# A nanobody on the ribonuclease P protein

The surface this nanobody covers combines one face of a helix, the neighboring strands and a loop, with hydrophobic side chains bordered by basic ones. It belongs to the ribonuclease P protein component of Streptococcus pyogenes serotype M1.

Target sequence: MKKTYRVKREKDFQAIFKDGKSTANRKFVIYHLNRGQDHFRVGISVGKKIGNAVTRNAVKRKIRHVIMALGHQLKSEDFVVIARKGVESLEYQELQQNLHHVLKLAQLLEKGFESEEKH

Starting nanobody: EVQLVESGGGVVQPGGSLRLSCAASGFTDDISKMSWVRQAPGKGPEWVSSIVTFIDYKLYADSVKGRFTISRDNSKNTLYLQMNSLRPEDTALYYCAKEDLGRNVIEYSSQGTLVTVSS

Modelled complex:
């Protein structure tokens, strides 16, 4: 994922968490904040409660792949994807479905790009 | 319903330390963020510090950075504020607050705990 699509600066994480809105389903929490930008930026947080480093990195990789596949279907906001306990047991397709669902709930998908229910 | 009860206020000399506690009673699994807010006599509320509970991410106002530490004890559902190097301008009534996941509404404790910093 290109650096321009990543939330990297501590100040930007702080703005999202201080002033942003939270949206959740059973596997993910999204904090999101519109800062008047021309493309999305994403941060990914997978805490130690999810598993060891191998497990956490596997979850992060799956999340990155889903986000990259969505691309310009994502609204131009800053958001942080927080993994909840149980995400580590999901196969890629189920993880994709859950992440797409929470992004839809957070209204982070552009109109006309909201997909049908996925398996 | 979650109730918030804070304690630990008192009178202390400049340079001193205090630790504030905020006990959360009730079902706390949906709490996404907990905060400390203070109100000095005759002034409006001032945000002090927050913790995003799912990832233990801590934020501080510039006025307290390096002197105050927010923490949470998951086993006791208790929020703490360790206040070091206290100054007269830290004198205020300190409240704790919470936000529930996805609701985006801040709920404050009702009474506050008074911190007075004077020589």
């Amino acid at each position: 994922m290109k650096k321009t699509y990543r939330v990297k600066r501590e100040k930007d994480f702080q703005a999202i968490f201080k002033d942003g809105k939270s949206t959740a389903n059973r596997k993910f929490v999204i904090y999101h904040l519109n800062r008047g930008q021309d493309h999305f930026r994403v941060g990914i947080s997978v805490g130690k409660k999810i598993g060891n480093a191998v497990t956490r990195n596997a979850v992060k990789r799956k999340i990155r792949h889903v986000i990259m596949a969505l691309g310009h279907q994502l609204k131009s906001e800053d958001f942080v994807v927080i993994a909840r306990k149980g995400v580590e047991s999901l196969e890629y397709q189920e993880l994709q479905q859950n992440l797409h669902h929470v992004l839809k709930l957070a209204q982070l998908l552009e109109k006309g790009f909201e997909s049908e229910e996925k398996h | 319903e979650v109730q918030l009860v804070e304690s630990g206020g008192g009178v202390v000399q400049p340079g001193g330390s205090l630790r504030l506690s905020c006990a959360a009673s009730g079902f706390t699994d949906d709490i996404s963020k907990m905060s400390w807010v203070r109100q000095a006599p005759g002034k409006g509320p001032e945000w002090v510090s927050s913790i995003v509970t799912f990832i233990d991410y801590k934020l501080y106002a510039d006025s307290v950075k390096g002197r105050f530490t927010i923490s949470r004890d998951n086993s006791k559902n208790t929020l703490y504020l360790q206040m070091n190097s206290l100054r007269p301008e830290d004198t205020a009534l300190y409240y704790c607050a919470k936000e529930d996941l996805g609701r985006n509404v801040i709920e404050y404790s009702s009474q506050g705990t008074l911190v007075t910093v004077s020589s």

All structures and binding outcomes here are computed from a model of the interface, not measured. Numbering runs sequentially along each chain, without an antibody scheme.

Initially, binder V52, I55, Y57 and L59 surround target F17, while binder W47 rests against target K18. The nanobody's long third loop reaches the strand around target S22.

## The strand edge and helix face

The first mutant combines K to T at position 58, D to N at position 100 and G to A at position 102. It is predicted to be tolerated without gain, so the starting design remains the current lead. Position 58 has no lasting contact either way, and position 100 loses only a glancing touch of target S22. Binder A102 lacks glycine's backbone hydrogen bond to that serine. New salt bridges from binder D29 and D30 to target K49 and R84 may offset this and other losses.

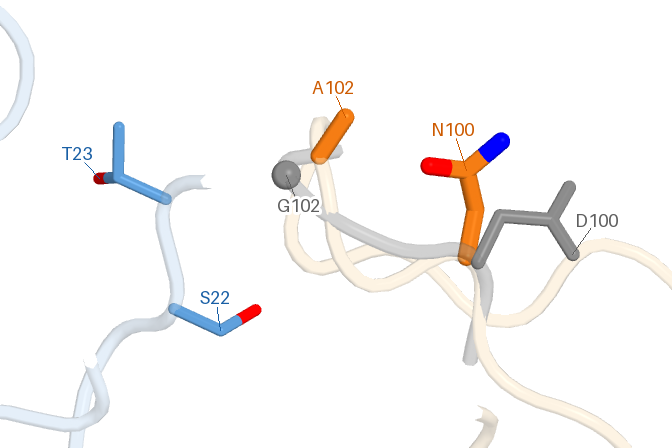
G to A at position 102 and D to N at position 100 near target S22 and T23, with old side chains gray, new ones orange and target residues blue. In every panel, a dashed line is a polar contact in that particular model; the text follows the consensus of the predictions, so the two can differ.

Swapping Y to M at position 57, L to Q at position 59 and N to D at position 104 is computed to be unfavorable. Binder Q59 adds hydrogen bonding to target Q14, but M57 lacks the tyrosine's contact with target F17, and D104 lets go of target K21 and S22. The whole nanobody also shifts, making blame hard to assign.

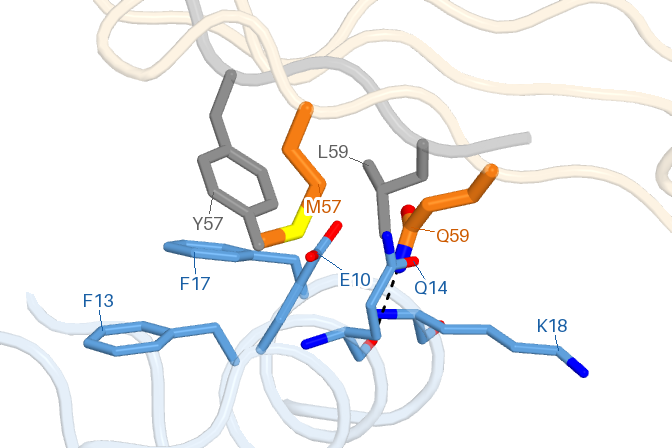
L to Q at position 59 and Y to M at position 57, facing target F13, Q14, F17 and K18.

Alone, N to Y at position 104 underperforms in silico. The ring still lies against target K21 but loses asparagine's hydrogen bond to the target S22 backbone, suggesting that a compact amide suits this strand better.

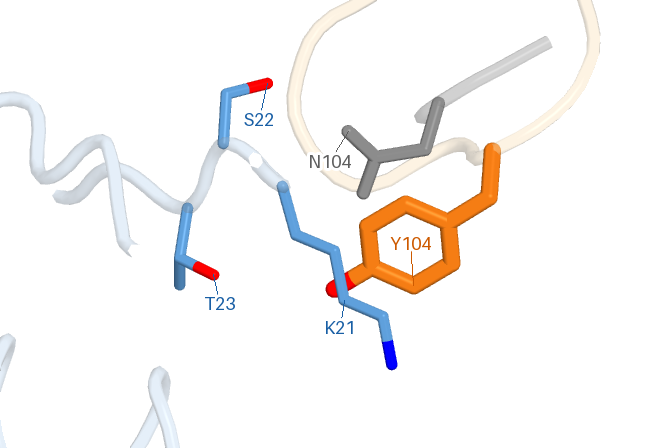
N to Y at position 104 beside target K21, S22 and T23.

## The hydrophobic patch and its rim

Pairing I to L at position 31 with F to I at position 54 is predicted to be advantageous, and both swaps enter the current lead. Binder L31 leans on target R84, where isoleucine had no stable partner. Binder I54 settles against target I82, which phenylalanine only grazed. Closer aliphatic packing is a plausible reason, although either swap could supply the gain.

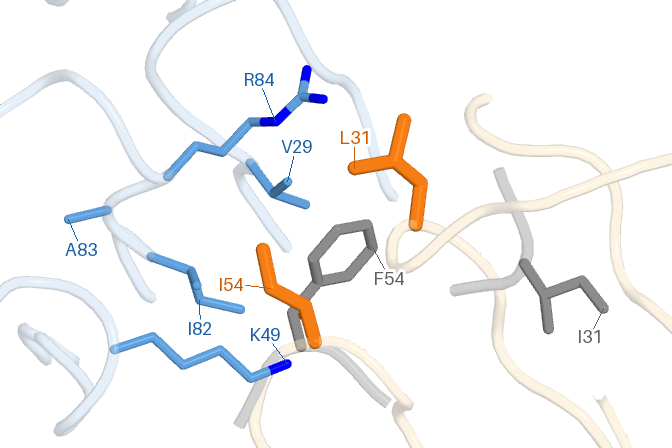
F to I at position 54 and I to L at position 31, with target V29, K49, I82 and R84.

The next mutant, K to R at position 33 with G to A at position 102, underperforms the current lead in silico. Arginine preserves lysine's hydrogen bonds to the backbone of target F17 and K18 and adds packing. Alanine keeps only part of glycine's bonding to target S22, though binder L101 gains bonds there. These contacts do not readily explain the decline.

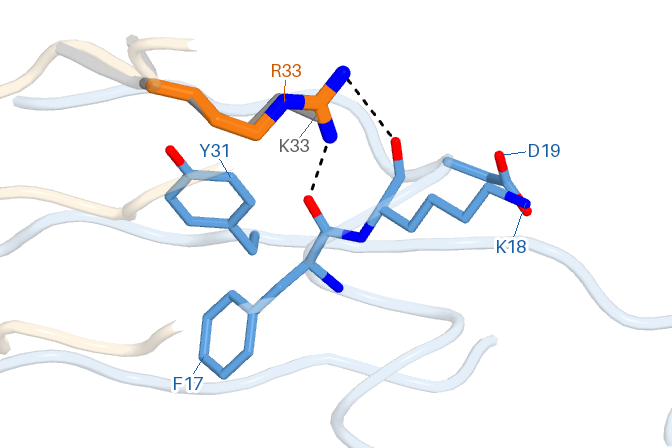
K to R at position 33 near target F17, K18 and Y31.

Together, D to E at position 56 and E to D at position 107 are computed to be neutral and are not retained. Both preserve charge, and neither position holds onto the target before or after.

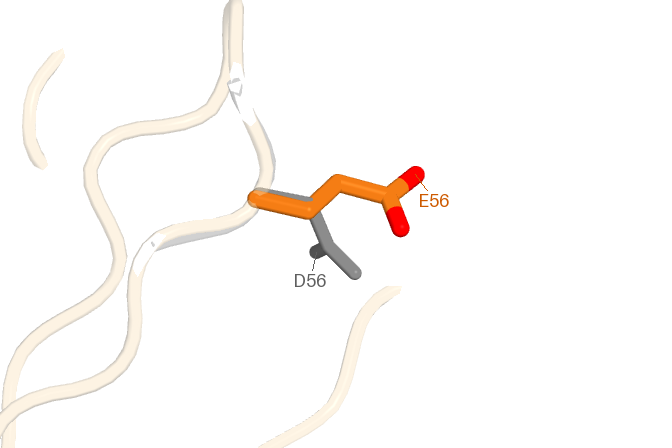
D to E at position 56, with no target residue near enough to draw.

D to E at position 30 is predicted to be tolerated, leaving the current lead unchanged. The longer acid forms a salt bridge with target K49, whereas aspartate had no persistent contact. Binder K76 also approaches that lysine, so repulsion may cancel the benefit.

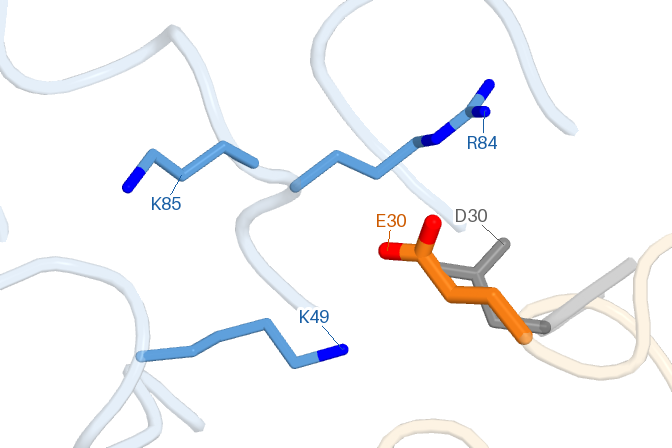
D to E at position 30 with target K49, R84 and K85.

Combining I to V at position 54 with G to A at position 102 is predicted to be damaging. The smaller valine still meets target I82, but alanine gives up the backbone hydrogen bonds to target S22, and binder L31 leaves target R84. Reduced burial and a looser strand contact could each contribute.

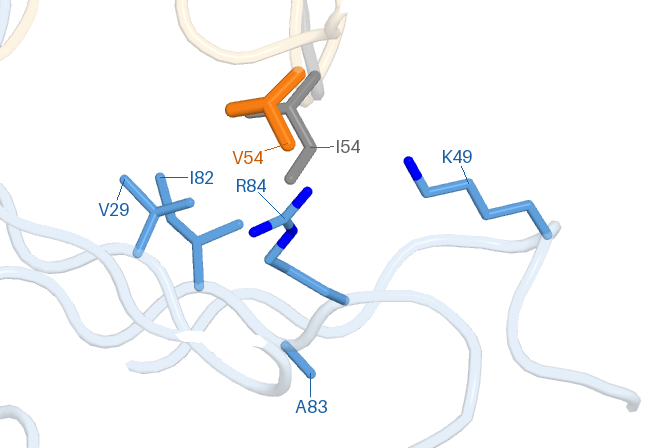
I to V at position 54 near target V29, I82 and R84.

With I to W at position 55 and G to Q at position 102, the mutant underperforms severely in silico. No reliable bound arrangement emerges, so its contacts are unknown. Tryptophan may be too bulky where isoleucine spanned target F17 and I82, or glutamine may disturb the loop at target S22.

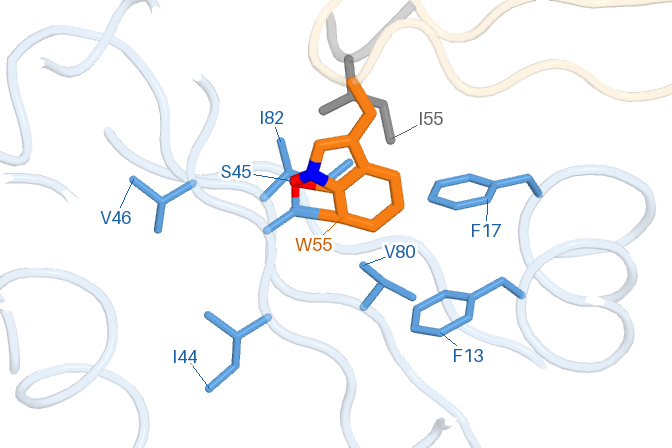
I to W at position 55 among target F13, F17, S45 and I82.

A mutant carrying K to R at position 33, V to I at position 52 and G to A at position 102 is computed to be slightly favorable, and all three swaps join the current lead. Binder R33 bonds to the backbone of target F17 but no longer K18, and A102 merely brushes the strand. Binder I52, like valine, contacts target F17 and Y31. The other two swaps were unfavorable together on this same background, so the credit goes to isoleucine, whose extra carbon probably fills space beside those rings.

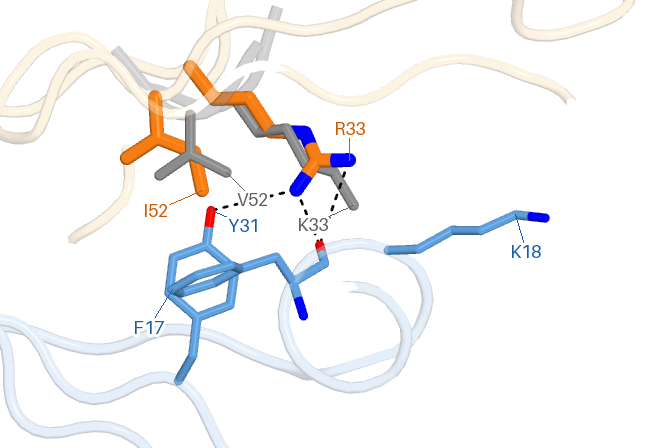
K to R at position 33 and V to I at position 52 beside target F17, K18 and Y31.

## The basic rim and the binder's first loop

On this new background, D to E at position 30 is computed to make no appreciable difference, and aspartate stays. Either acid pairs with target R84, so extra reach appears to offer little.

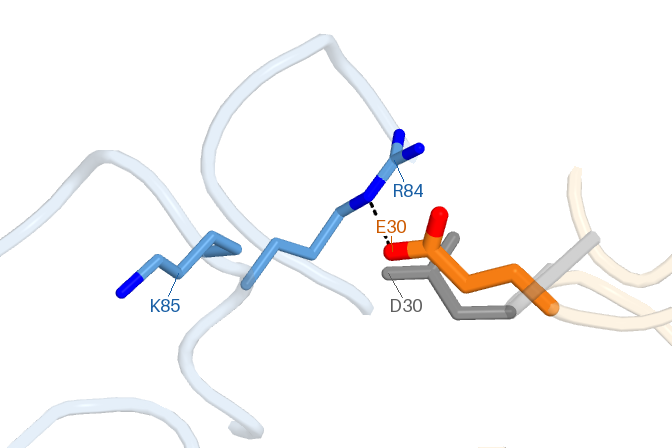
D to E at position 30 beside target R84 and K85.

Swapping D to R at position 30, L to E at position 31 and Y to H at position 57 is predicted to be highly damaging. Position 30 trades its salt bridge with target R84 for a positive charge near target K49, although binder E31 takes over the bridge. Histidine keeps the hydrogen bond to target E10 and contact with F17, but loses packing against E10 and Q14. Both repulsion and reduced helix coverage may matter.

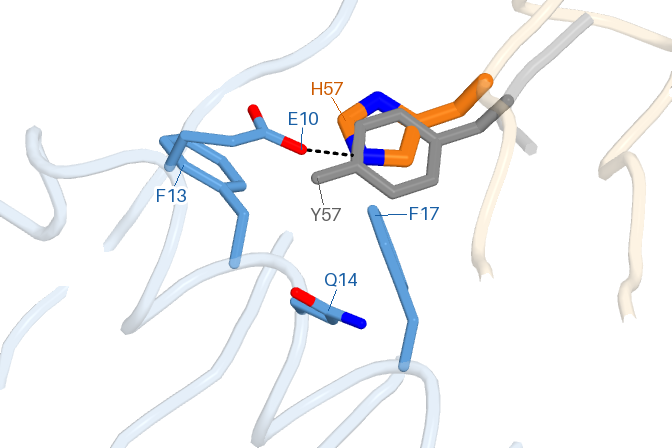
Y to H at position 57 facing target E10, F13, Q14 and F17.

The combination of R to Y at position 33, I to E at position 54 and A to V at position 102 is computed to be strongly unfavorable. Binder Y33 rests on target Y31 but forfeits the bond to the target F17 backbone, while V102 only skims target A24. Binder E54 pairs with target R84 as binder D30 and L31 lose it. Holding a carboxylate against hydrophobic target I82 probably carries a desolvation cost.

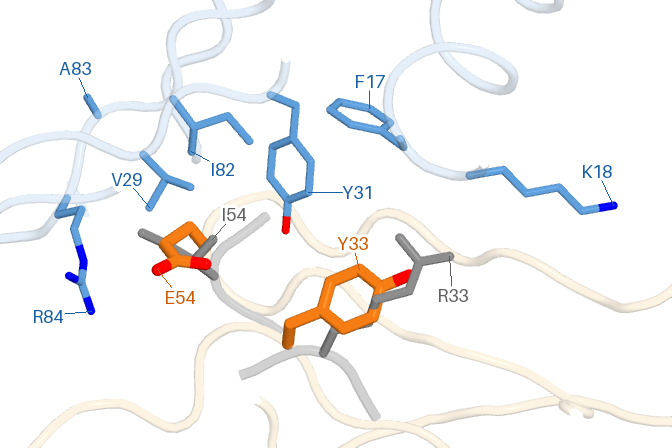
I to E at position 54 and R to Y at position 33, with target F17, Y31, I82 and R84.

S to T at position 32 outperforms the current lead in silico and is kept. Neither residue makes a sustained target contact here, so contacts do not explain the gain. Threonine's branching might steady the binder's loop.

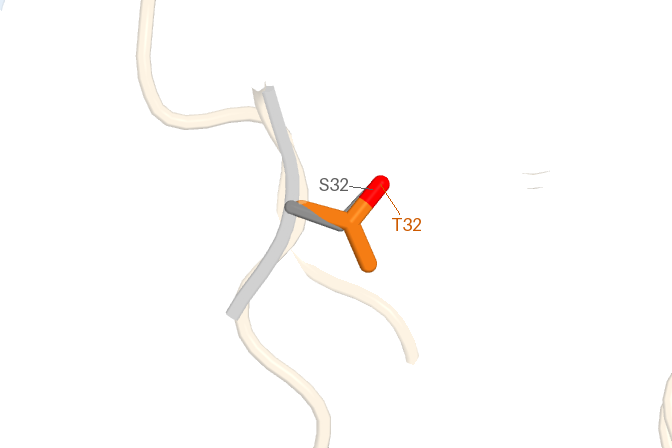
S to T at position 32, with no target residue close enough to show.

## The interface as a whole

The best design carries L31, T32, R33, I52, I54 and A102, and far outperforms the starting nanobody in silico.

Final sequence: EVQLVESGGGVVQPGGSLRLSCAASGFTDDLTRMSWVRQAPGKGPEWVSSIITIIDYKLYADSVKGRFTISRDNSKNTLYLQMNSLRPEDTALYYCAKEDLARNVIEYSSQGTLVTVSS

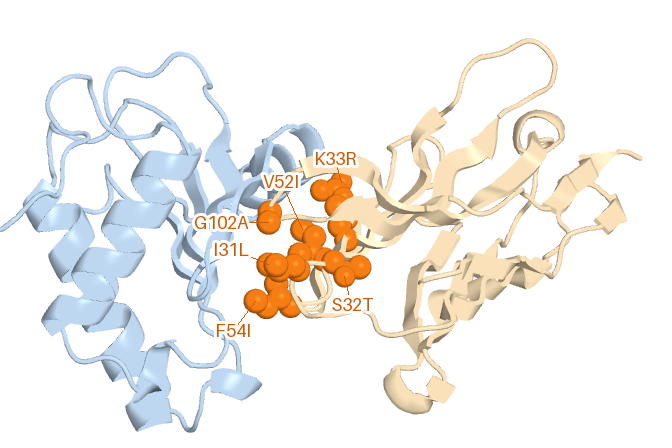
The final complex, with the target pale blue, the binder pale orange and side chains that differ from the start as orange spheres.

The predictions favor aliphatic side chains over target F17, Y31 and I82, supplied by isoleucines at binder positions 52, 54 and 55. Binder W47, Y57 and L59 cover the helix, and a long hydrogen-bond donor at position 33 reaches its backbone. Around target S22, the favored design uses binder L101 for packing and backbone bonding, with a small amide at position 104. At target R84 it offers an acid at position 30 and leucine at 31, followed by threonine at 32.

The predictions disfavor tyrosine at binder position 104. Less certainly, because these swaps came with others, they argue against great bulk at 55, an acid at 54, a positive charge at 30 and losing the tyrosine at 57. An added salt bridge alone is no assurance of better predicted binding.